# A nanobody against the sheet face of a DUF3168 protein

A glycine lies among the strands of this site, leaving room between hydrophobic side chains and a nearby glutamate. The target is a DUF3168 domain-containing protein from Dyadobacter, possibly just one domain of it, and the binder is a 118-residue nanobody. The structures and all effects on binding are a model's estimates, with nothing measured.

Target sequence: MIEKAIIQLLLQSLPLKAIVDTRIYPNIIKRAVYPAVFVAANRMNKVDCDADMGLKTGVVEIGVMGADYLKCLNAIIAIREKLDEYSGMVGNVGITFLNGEEAPDGYDENTEVHLKSIEFQAYARIKSST

Starting nanobody: QVQLVESGGGLVRPGGSLRLSCAASGSISSFRAMGWYRQAPGKQRELVARIMSFFLTDYADSVKGRFTISRDNAKNAVYLQMNSLKPEDTAVYYCNAEPSLFDPRQYWGQGTQVTVSS

Folding the sequences together gives this model.
């Protein structure tokens, strides 16, 4: 699962851990404790002509939500430091990121938290044997 | 090529409800943001509602509390539930989709008419 691999990479970042601890989740969850990081890989799609049937390409989106805007900004900086131009293996998942592009900021009036998010073009291959 | 197809427009009396639907067809499997804009005769197109990443929503002040946007990512569809409709809501409603930050294209539907009159 590509989200699990991305979460494992992000958990290696000490600057990010200082802000969100281990609160890094696949997609949004109800009643999250903030600040937290959310990872979406639902725009990663199978390559039709891939002979090994394991290659996916597309966009990974990572959001940081929290009440303190500066902490959210610093979390995005840490995410960039870990993921920008990253290429490597995480378990049986080979994953490559291009440089991230930050989306316009959001704010949820109901929970009174900021959203800072970043999109990465990404390539991922799940190896069947290693 | 992506096409957006709106449905659910029509004629309704003030205080009534309509549900607009928009489905995307074509080669793109998902969008970063989808939404609804409207244009009344002689006026500029304006945002009505937009649903973004992680289900954050943005509404025009004139529709807050009356309109609700939702999306179905599996169907690449967006919906606008319009309650307590007013004659001022009369317009052509356009679906809009933004695929990603890496694709500068925005996709627009052909529009669906909503008419609120007694």

Numbering is sequential along each chain, with no antibody scheme. At the start, the binder's CDR2 lays Phe54 over that glycine, target Gly63, and Leu56 against target Leu115. CDR3 sets Leu101 and Phe102 around target Glu119, which also forms a salt bridge with Arg32 of CDR1. Each variant is built on the template, meaning the best design so far.

## 1. L56F+L101V

If L56F+L101V is engineered into this binder, the target is predicted to find it a tighter partner. In CDR2, Phe56 keeps the leucine's contacts with target Gly106, Asp108 and Leu115 and adds Met65 and Tyr107. In CDR3, the smaller Val101 retains the packing and the backbone hydrogen bond to target Glu119. The ring's wider coverage is a plausible cause, though neither mutation is tested alone. This variant becomes the template.

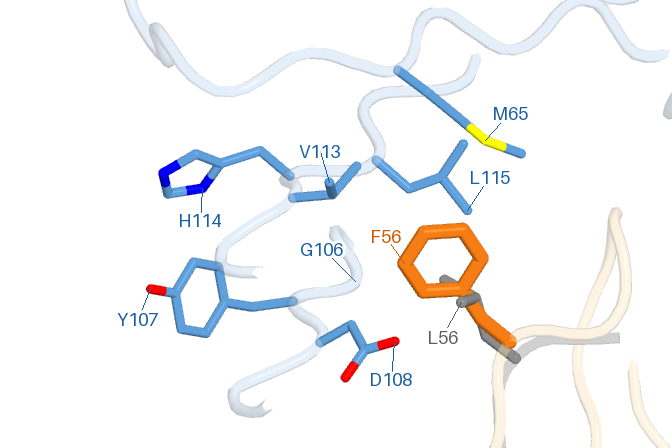
L56F beside target Met65, Tyr107 and Leu115, with the old side chain gray, the new one orange and target residues blue. Dashes in these pictures mark polar contacts in a single prediction; some don't hold up in repeat predictions, and the text doesn't count them.

## 2. S53R+F102I

Expected effect on affinity, S53R+F102I: detrimental. Arg53 turns the serine's hydrogen bond with target Glu61 into a salt bridge, and Ile102 keeps the phenylalanine's partners while adding a backbone hydrogen bond to target Glu119. However, binder Arg32 loses its salt bridge, and Phe54 leaves target Ala40 and Glu61. The long arginine may disturb its neighbour's packing. The template stays.

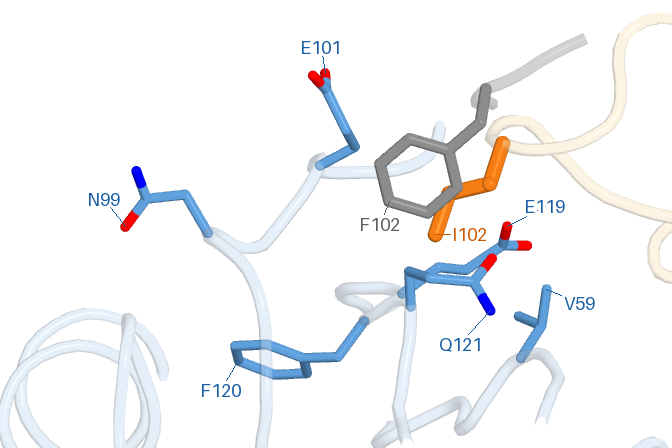
F102I among target Val59, Glu101, Glu119, Phe120 and Gln121.

## 3. F54R+F56E

Against the template, F54R+F56E likely loses on binding by a wide margin. The model finds no reliable placement for this variant, so there are no new contacts to read. Both original rings cover the hydrophobic patch around target Met65 and Leu115. Charged replacements would be costly to bury there, and Glu56 could also be repelled by target Asp108.

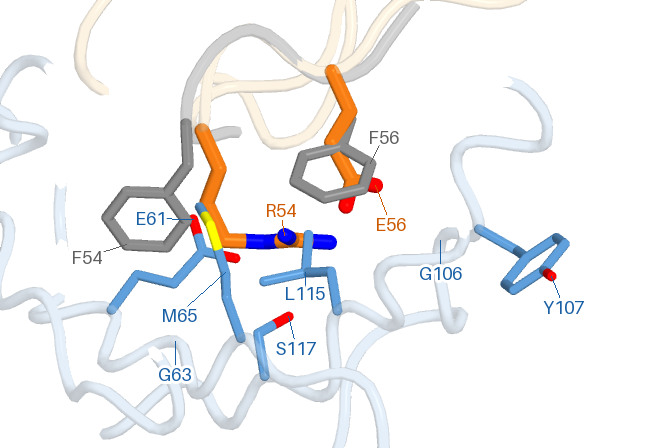
F54R+F56E overlaid on the template's pose, near target Glu61, Met65, Tyr107 and Leu115.

## 4. S53T+F102S

The binder is changed by S53T+F102S, and what follows for predicted binding is impairment. Thr53 preserves the hydrogen bond to target Glu61. Ser102 only grazes target Glu101 and Glu119, giving up the phenylalanine's packing on Val59, Phe120 and Gln121, and binder Ser30 slips off target Arg43. The lost hydrophobic bulk at 102 is the likelier cause.

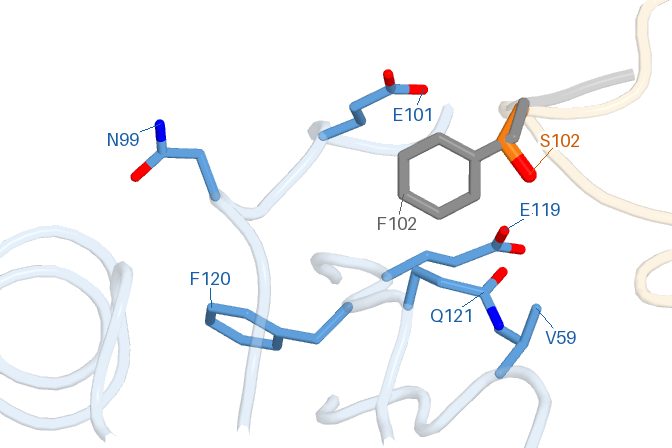
F102S with target Val59, Glu101, Glu119 and Gln121.

## 5. S29L+P99L

Modelling of S29L+P99L against the target places it about level with the template. In CDR1, Leu29 drops the serine's hydrogen bond to target Asn45 and finds no lasting contact, so that bond seems to contribute little. In CDR3, Leu99 keeps the proline's hydrogen bond to target Arg43, which is made through the backbone. Neither mutation is carried forward.

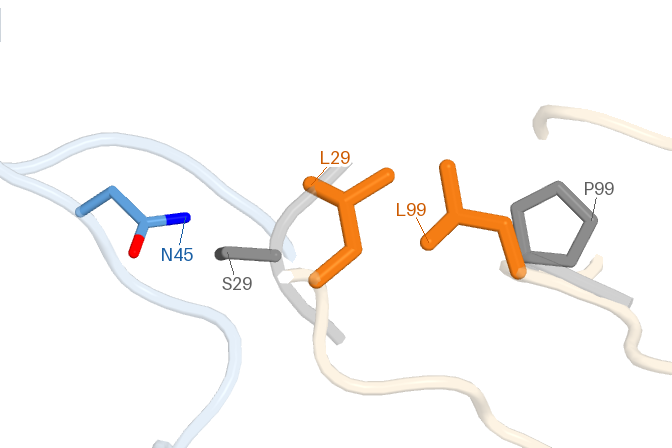
S29L+P99L, shown with target Asn45.

## 6. F54Y+F55M

With F54Y+F55M built in, the target is expected to find the nanobody a looser partner. Tyr54 touches target Ile28 but loses Ile62, Gly63, Met65 and Leu115. Met55 gives up the phenylalanine's packing on Ile28 and merely brushes target Asn27. Binder Ser53 loses its bond to target Glu61, while Arg32 pairs with that glutamate and comes close to the like-charged target Arg43. The interface rearranges, perhaps because the added hydroxyl fits poorly over the glycine, though either mutation could be responsible.

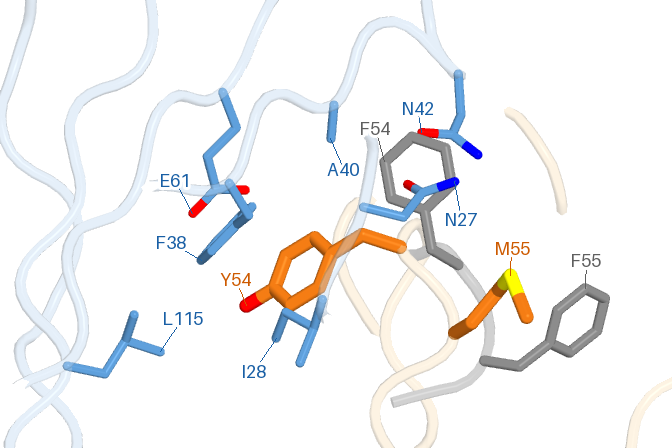
F54Y+F55M near target Asn27, Ile28, Phe38 and Glu61, with the old binder overlaid on the new pose.

## 7. P99V+V101Y

Predicted effect on affinity, P99V+V101Y: strongly detrimental. No convincing complex emerges. In the template, both positions make backbone hydrogen bonds, to target Arg43 and Glu119 respectively. Position 99 has already accepted leucine, so suspicion falls on Tyr101, which may be too large for the space beside target Ala103.

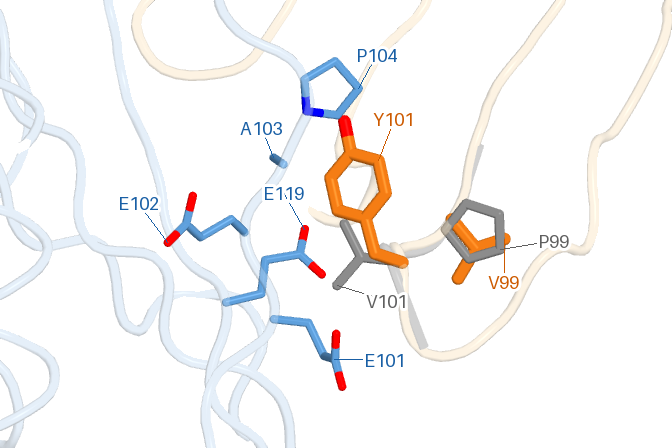
P99V+V101Y by target Glu101, Ala103, Pro104 and Glu119.

## 8. R32F+F56L

Compared with the template, R32F+F56L likely loses heavily on binding. Again the model cannot settle on a pose. Phe32 cannot make the arginine's salt bridge to target Glu119, and Leu56 takes away the ring that reached target Met65 and Tyr107. The starting design docks with Leu56, so the reversion alone seems insufficient, and a rigid, nonpolar ring beside the glutamate probably adds to the damage.

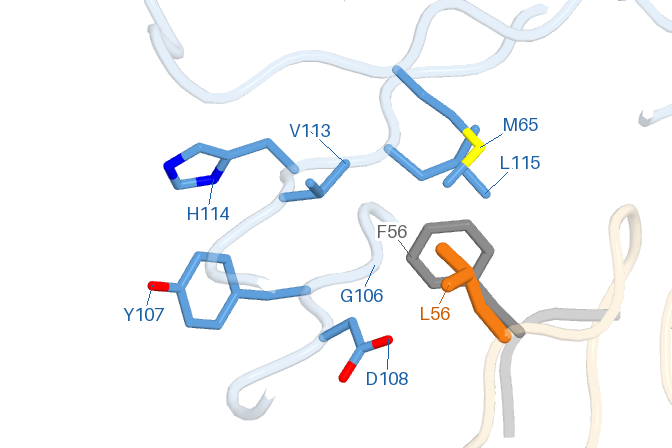
F56L against target Met65, Gly106, Tyr107 and Leu115.

## 9. S53Y+F56Y

The binder is changed by S53Y+F56Y, and the computed consequence is weaker binding. Tyr53 leaves target Glu61 for Asn27, Ala40 and Asn42. Tyr56 hydrogen-bonds to the target backbone from Gly106 to Asp108 and reaches Val113 and His114, but loses Met65. Binder Ser29 gains a backbone bond to target Asn42 as Ser30 leaves Arg43. The new bonds bring no net gain, possibly because a bulky residue at 53 shifts the loop.

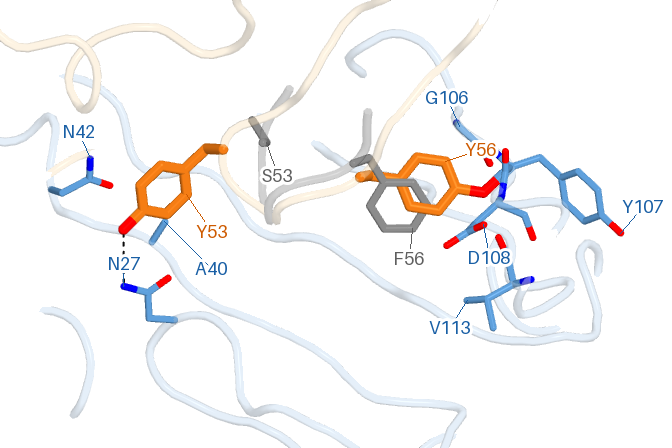
S53Y+F56Y with target Asn27, Asn42, Gly106, Tyr107 and Asp108.

## 10. P99L+F102I

Modelling places P99L+F102I roughly level with the template, which is retained. Leu99 again keeps the backbone bond to target Arg43. Ile102 covers the same target residues as phenylalanine and adds a backbone bond to Glu119, while binder Arg32 loses its salt bridge and its contact with target Pro104. An aliphatic side chain evidently can serve at 102, which points to S53R as the liability in variant 2. The Arg32 salt bridge also appears dispensable here.

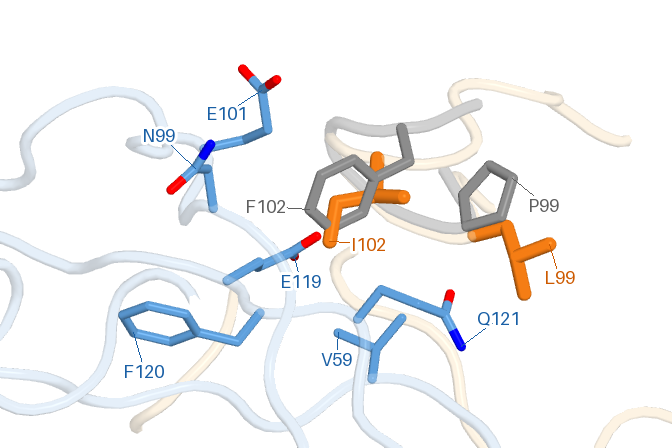
P99L+F102I near target Val59, Glu101, Glu119 and Phe120.

## 11. R32Q+F54W

If R32Q+F54W is introduced, the target is predicted to hold the binder more loosely. Gln32 trades the salt bridge and the Pro104 contact for packing on target Ala103. Trp54 keeps all the phenylalanine's partners, adds target Asn27 and Val39, and hydrogen-bonds to Glu61 and Ser117. The contacts do not readily explain the decline. Lost charge or a crowded indole could each contribute.

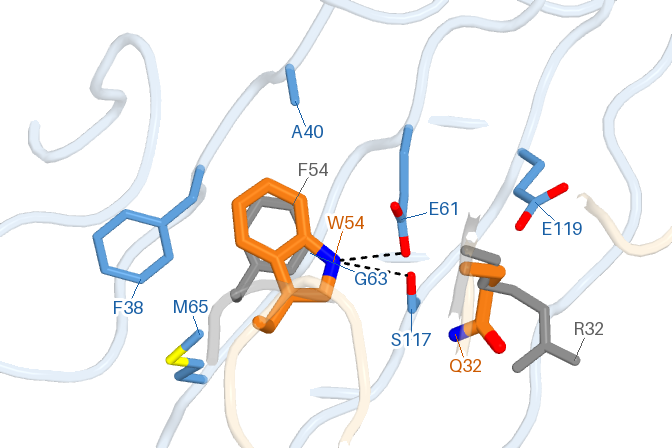
R32Q+F54W among target Phe38, Glu61, Gly63, Ser117 and Glu119.

## 12. S30A+F54M

Effect on affinity, S30A+F54M: essentially none expected. Ala30 only skims target Asn42 and Arg43, where serine packed against the arginine. Met54 loses target Ala40, Ile62 and Gly63 but holds Phe38, Glu61, Met65 and Leu115 and picks up Ile28. A long, flexible hydrophobic chain seems able to stand in for the ring. The template is unchanged.

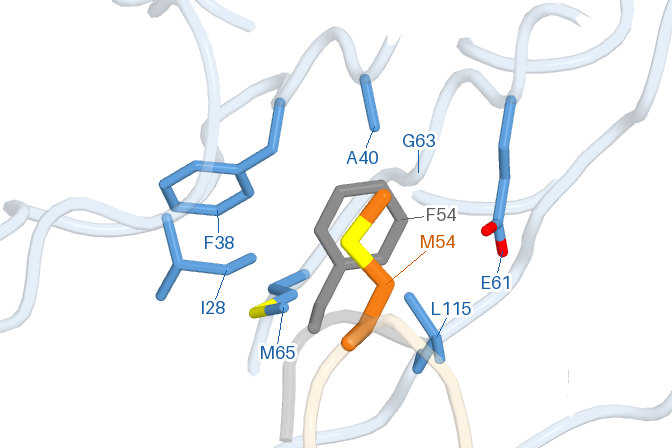
F54M with target Ile28, Phe38, Glu61, Met65 and Leu115.

## 13. F56Y+V101Y

Against the template, F56Y+V101Y likely binds far more weakly. The model gives no dependable pose in which to follow either tyrosine. Tyr56 is compatible with docking in variant 9, whereas both variants carrying Tyr101 lose their pose. This strengthens the inference that a large ring does not fit where valine packs against target Ala103 and Glu119.

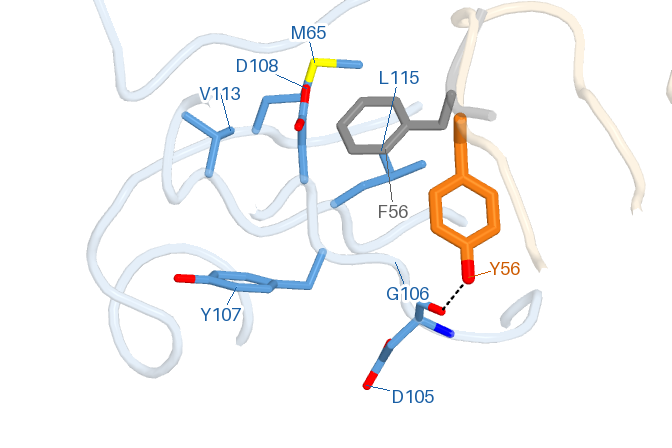
F56Y beside target Met65, Gly106, Tyr107 and Val113.

## 14. F54I+V101T

The binder is changed by F54I+V101T, and what follows in the model is impaired binding. Of the phenylalanine's broad footprint, Ile54 retains only target Leu115. Thr101 keeps the backbone bond to target Glu119 and adds another hydrogen bond to it, but loses target Glu101. Binder Arg32 also leaves target Pro104. Shorter than methionine and branched near the backbone, isoleucine probably cannot span the patch.

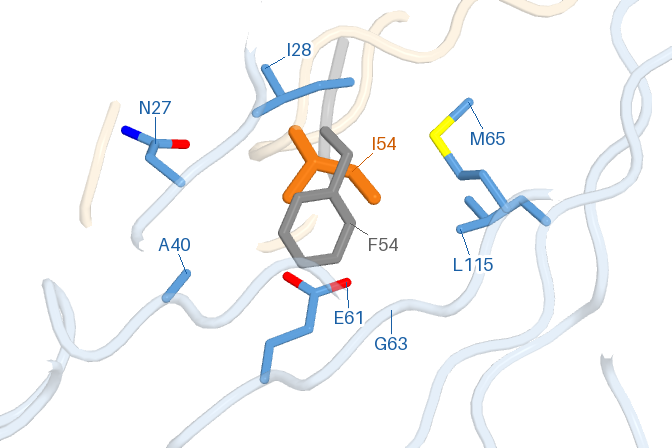
F54I near target Ile28, Glu61, Gly63, Met65 and Leu115.

## 15. M52N+F56Y

Modelling of M52N+F56Y against the target places it far above the template. Tyr56 keeps all the phenylalanine's partners, including target Met65, adds His114 and hydrogen-bonds to the backbone of Val113. Asn52 lightly touches target Leu115, where methionine had no stable contact. Binder Phe54 shifts from target Phe38 and Ala40 toward Ile28, and Arg32 leaves Pro104.

A ring that both packs and bonds to exposed backbone suits this strand region. Yet the other Tyr56 variants fare worse with different partner mutations, and Asn52 may help by shaping CDR2, so the credit belongs to the pair. This variant becomes the template.

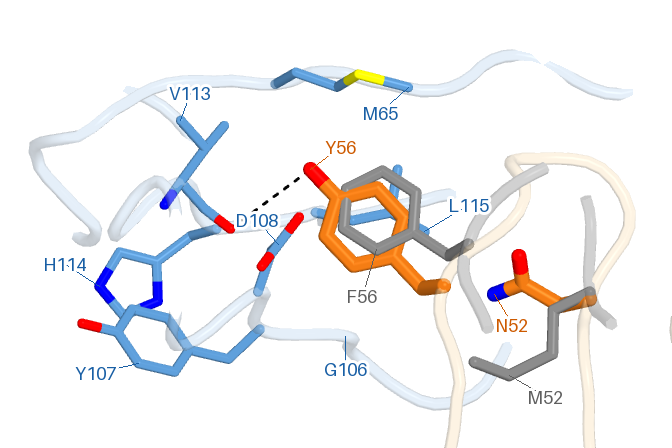
M52N+F56Y with target Met65, Tyr107, Val113, His114 and Leu115.

## 16. S100P+F102I

If S100P+F102I is engineered into the new template, the target is predicted to find it a much looser partner. No trustworthy pose remains. Ser100 makes only glancing contact with target Arg43, Val59 and Glu119, and Ile102 has previously preserved the phenylalanine's packing. Proline is therefore the main suspect, since its constrained backbone could distort CDR3 just ahead of the Val101 bond to target Glu119. The template stays.

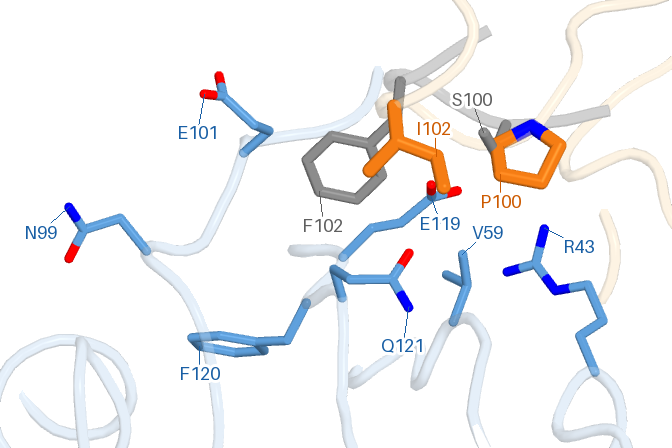
S100P+F102I near target Arg43, Val59, Glu119 and Gln121.

## What this target wants from a binder

The best design is variant 15, which carries M52N+L56Y+L101V relative to the start. It is predicted to bind far better than the starting nanobody, with moderate confidence in the modelled interface.

Final nanobody: QVQLVESGGGLVRPGGSLRLSCAASGSISSFRAMGWYRQAPGKQRELVARINSFFYTDYADSVKGRFTISRDNAKNAVYLQMNSLKPEDTAVYYCNAEPSVFDPRQYWGQGTQVTVSS

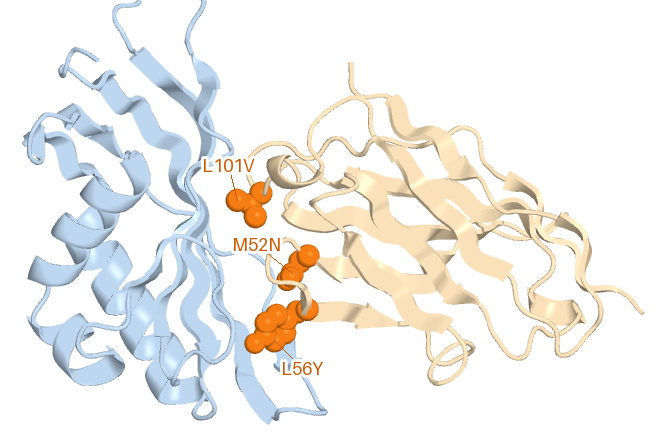
The final complex, with the target pale blue, the binder pale orange and side chains that differ from the start as orange spheres.

The predictions favor an interface carried by CDR2 and CDR3. Binder position 54 needs a hydrophobic side chain long enough to reach from target Glu61 to Met65 and Leu115, either phenylalanine or methionine. Position 56 favors an aromatic ring, best as tyrosine paired with Asn52. Ser53 supplies a small hydrogen-bonding partner for target Glu61, and Phe55 covers target Ile28.

In CDR3, the model favors a compact aliphatic residue at 101, with its backbone bonded to target Glu119, and phenylalanine or isoleucine at 102 against target Val59 and Phe120. Arg32 is worth keeping, although its salt bridge is not always needed. Positions 29, 30 and 99 appear more permissive.

The predictions argue against charges at 54 and 56, bulky residues at 53, rings at 32 or 101, proline at 100 and serine at 102. Variants with tyrosine, tryptophan or isoleucine at 54 also fall behind. Every variant changes two residues, so these preferences remain inferences from paired mutations.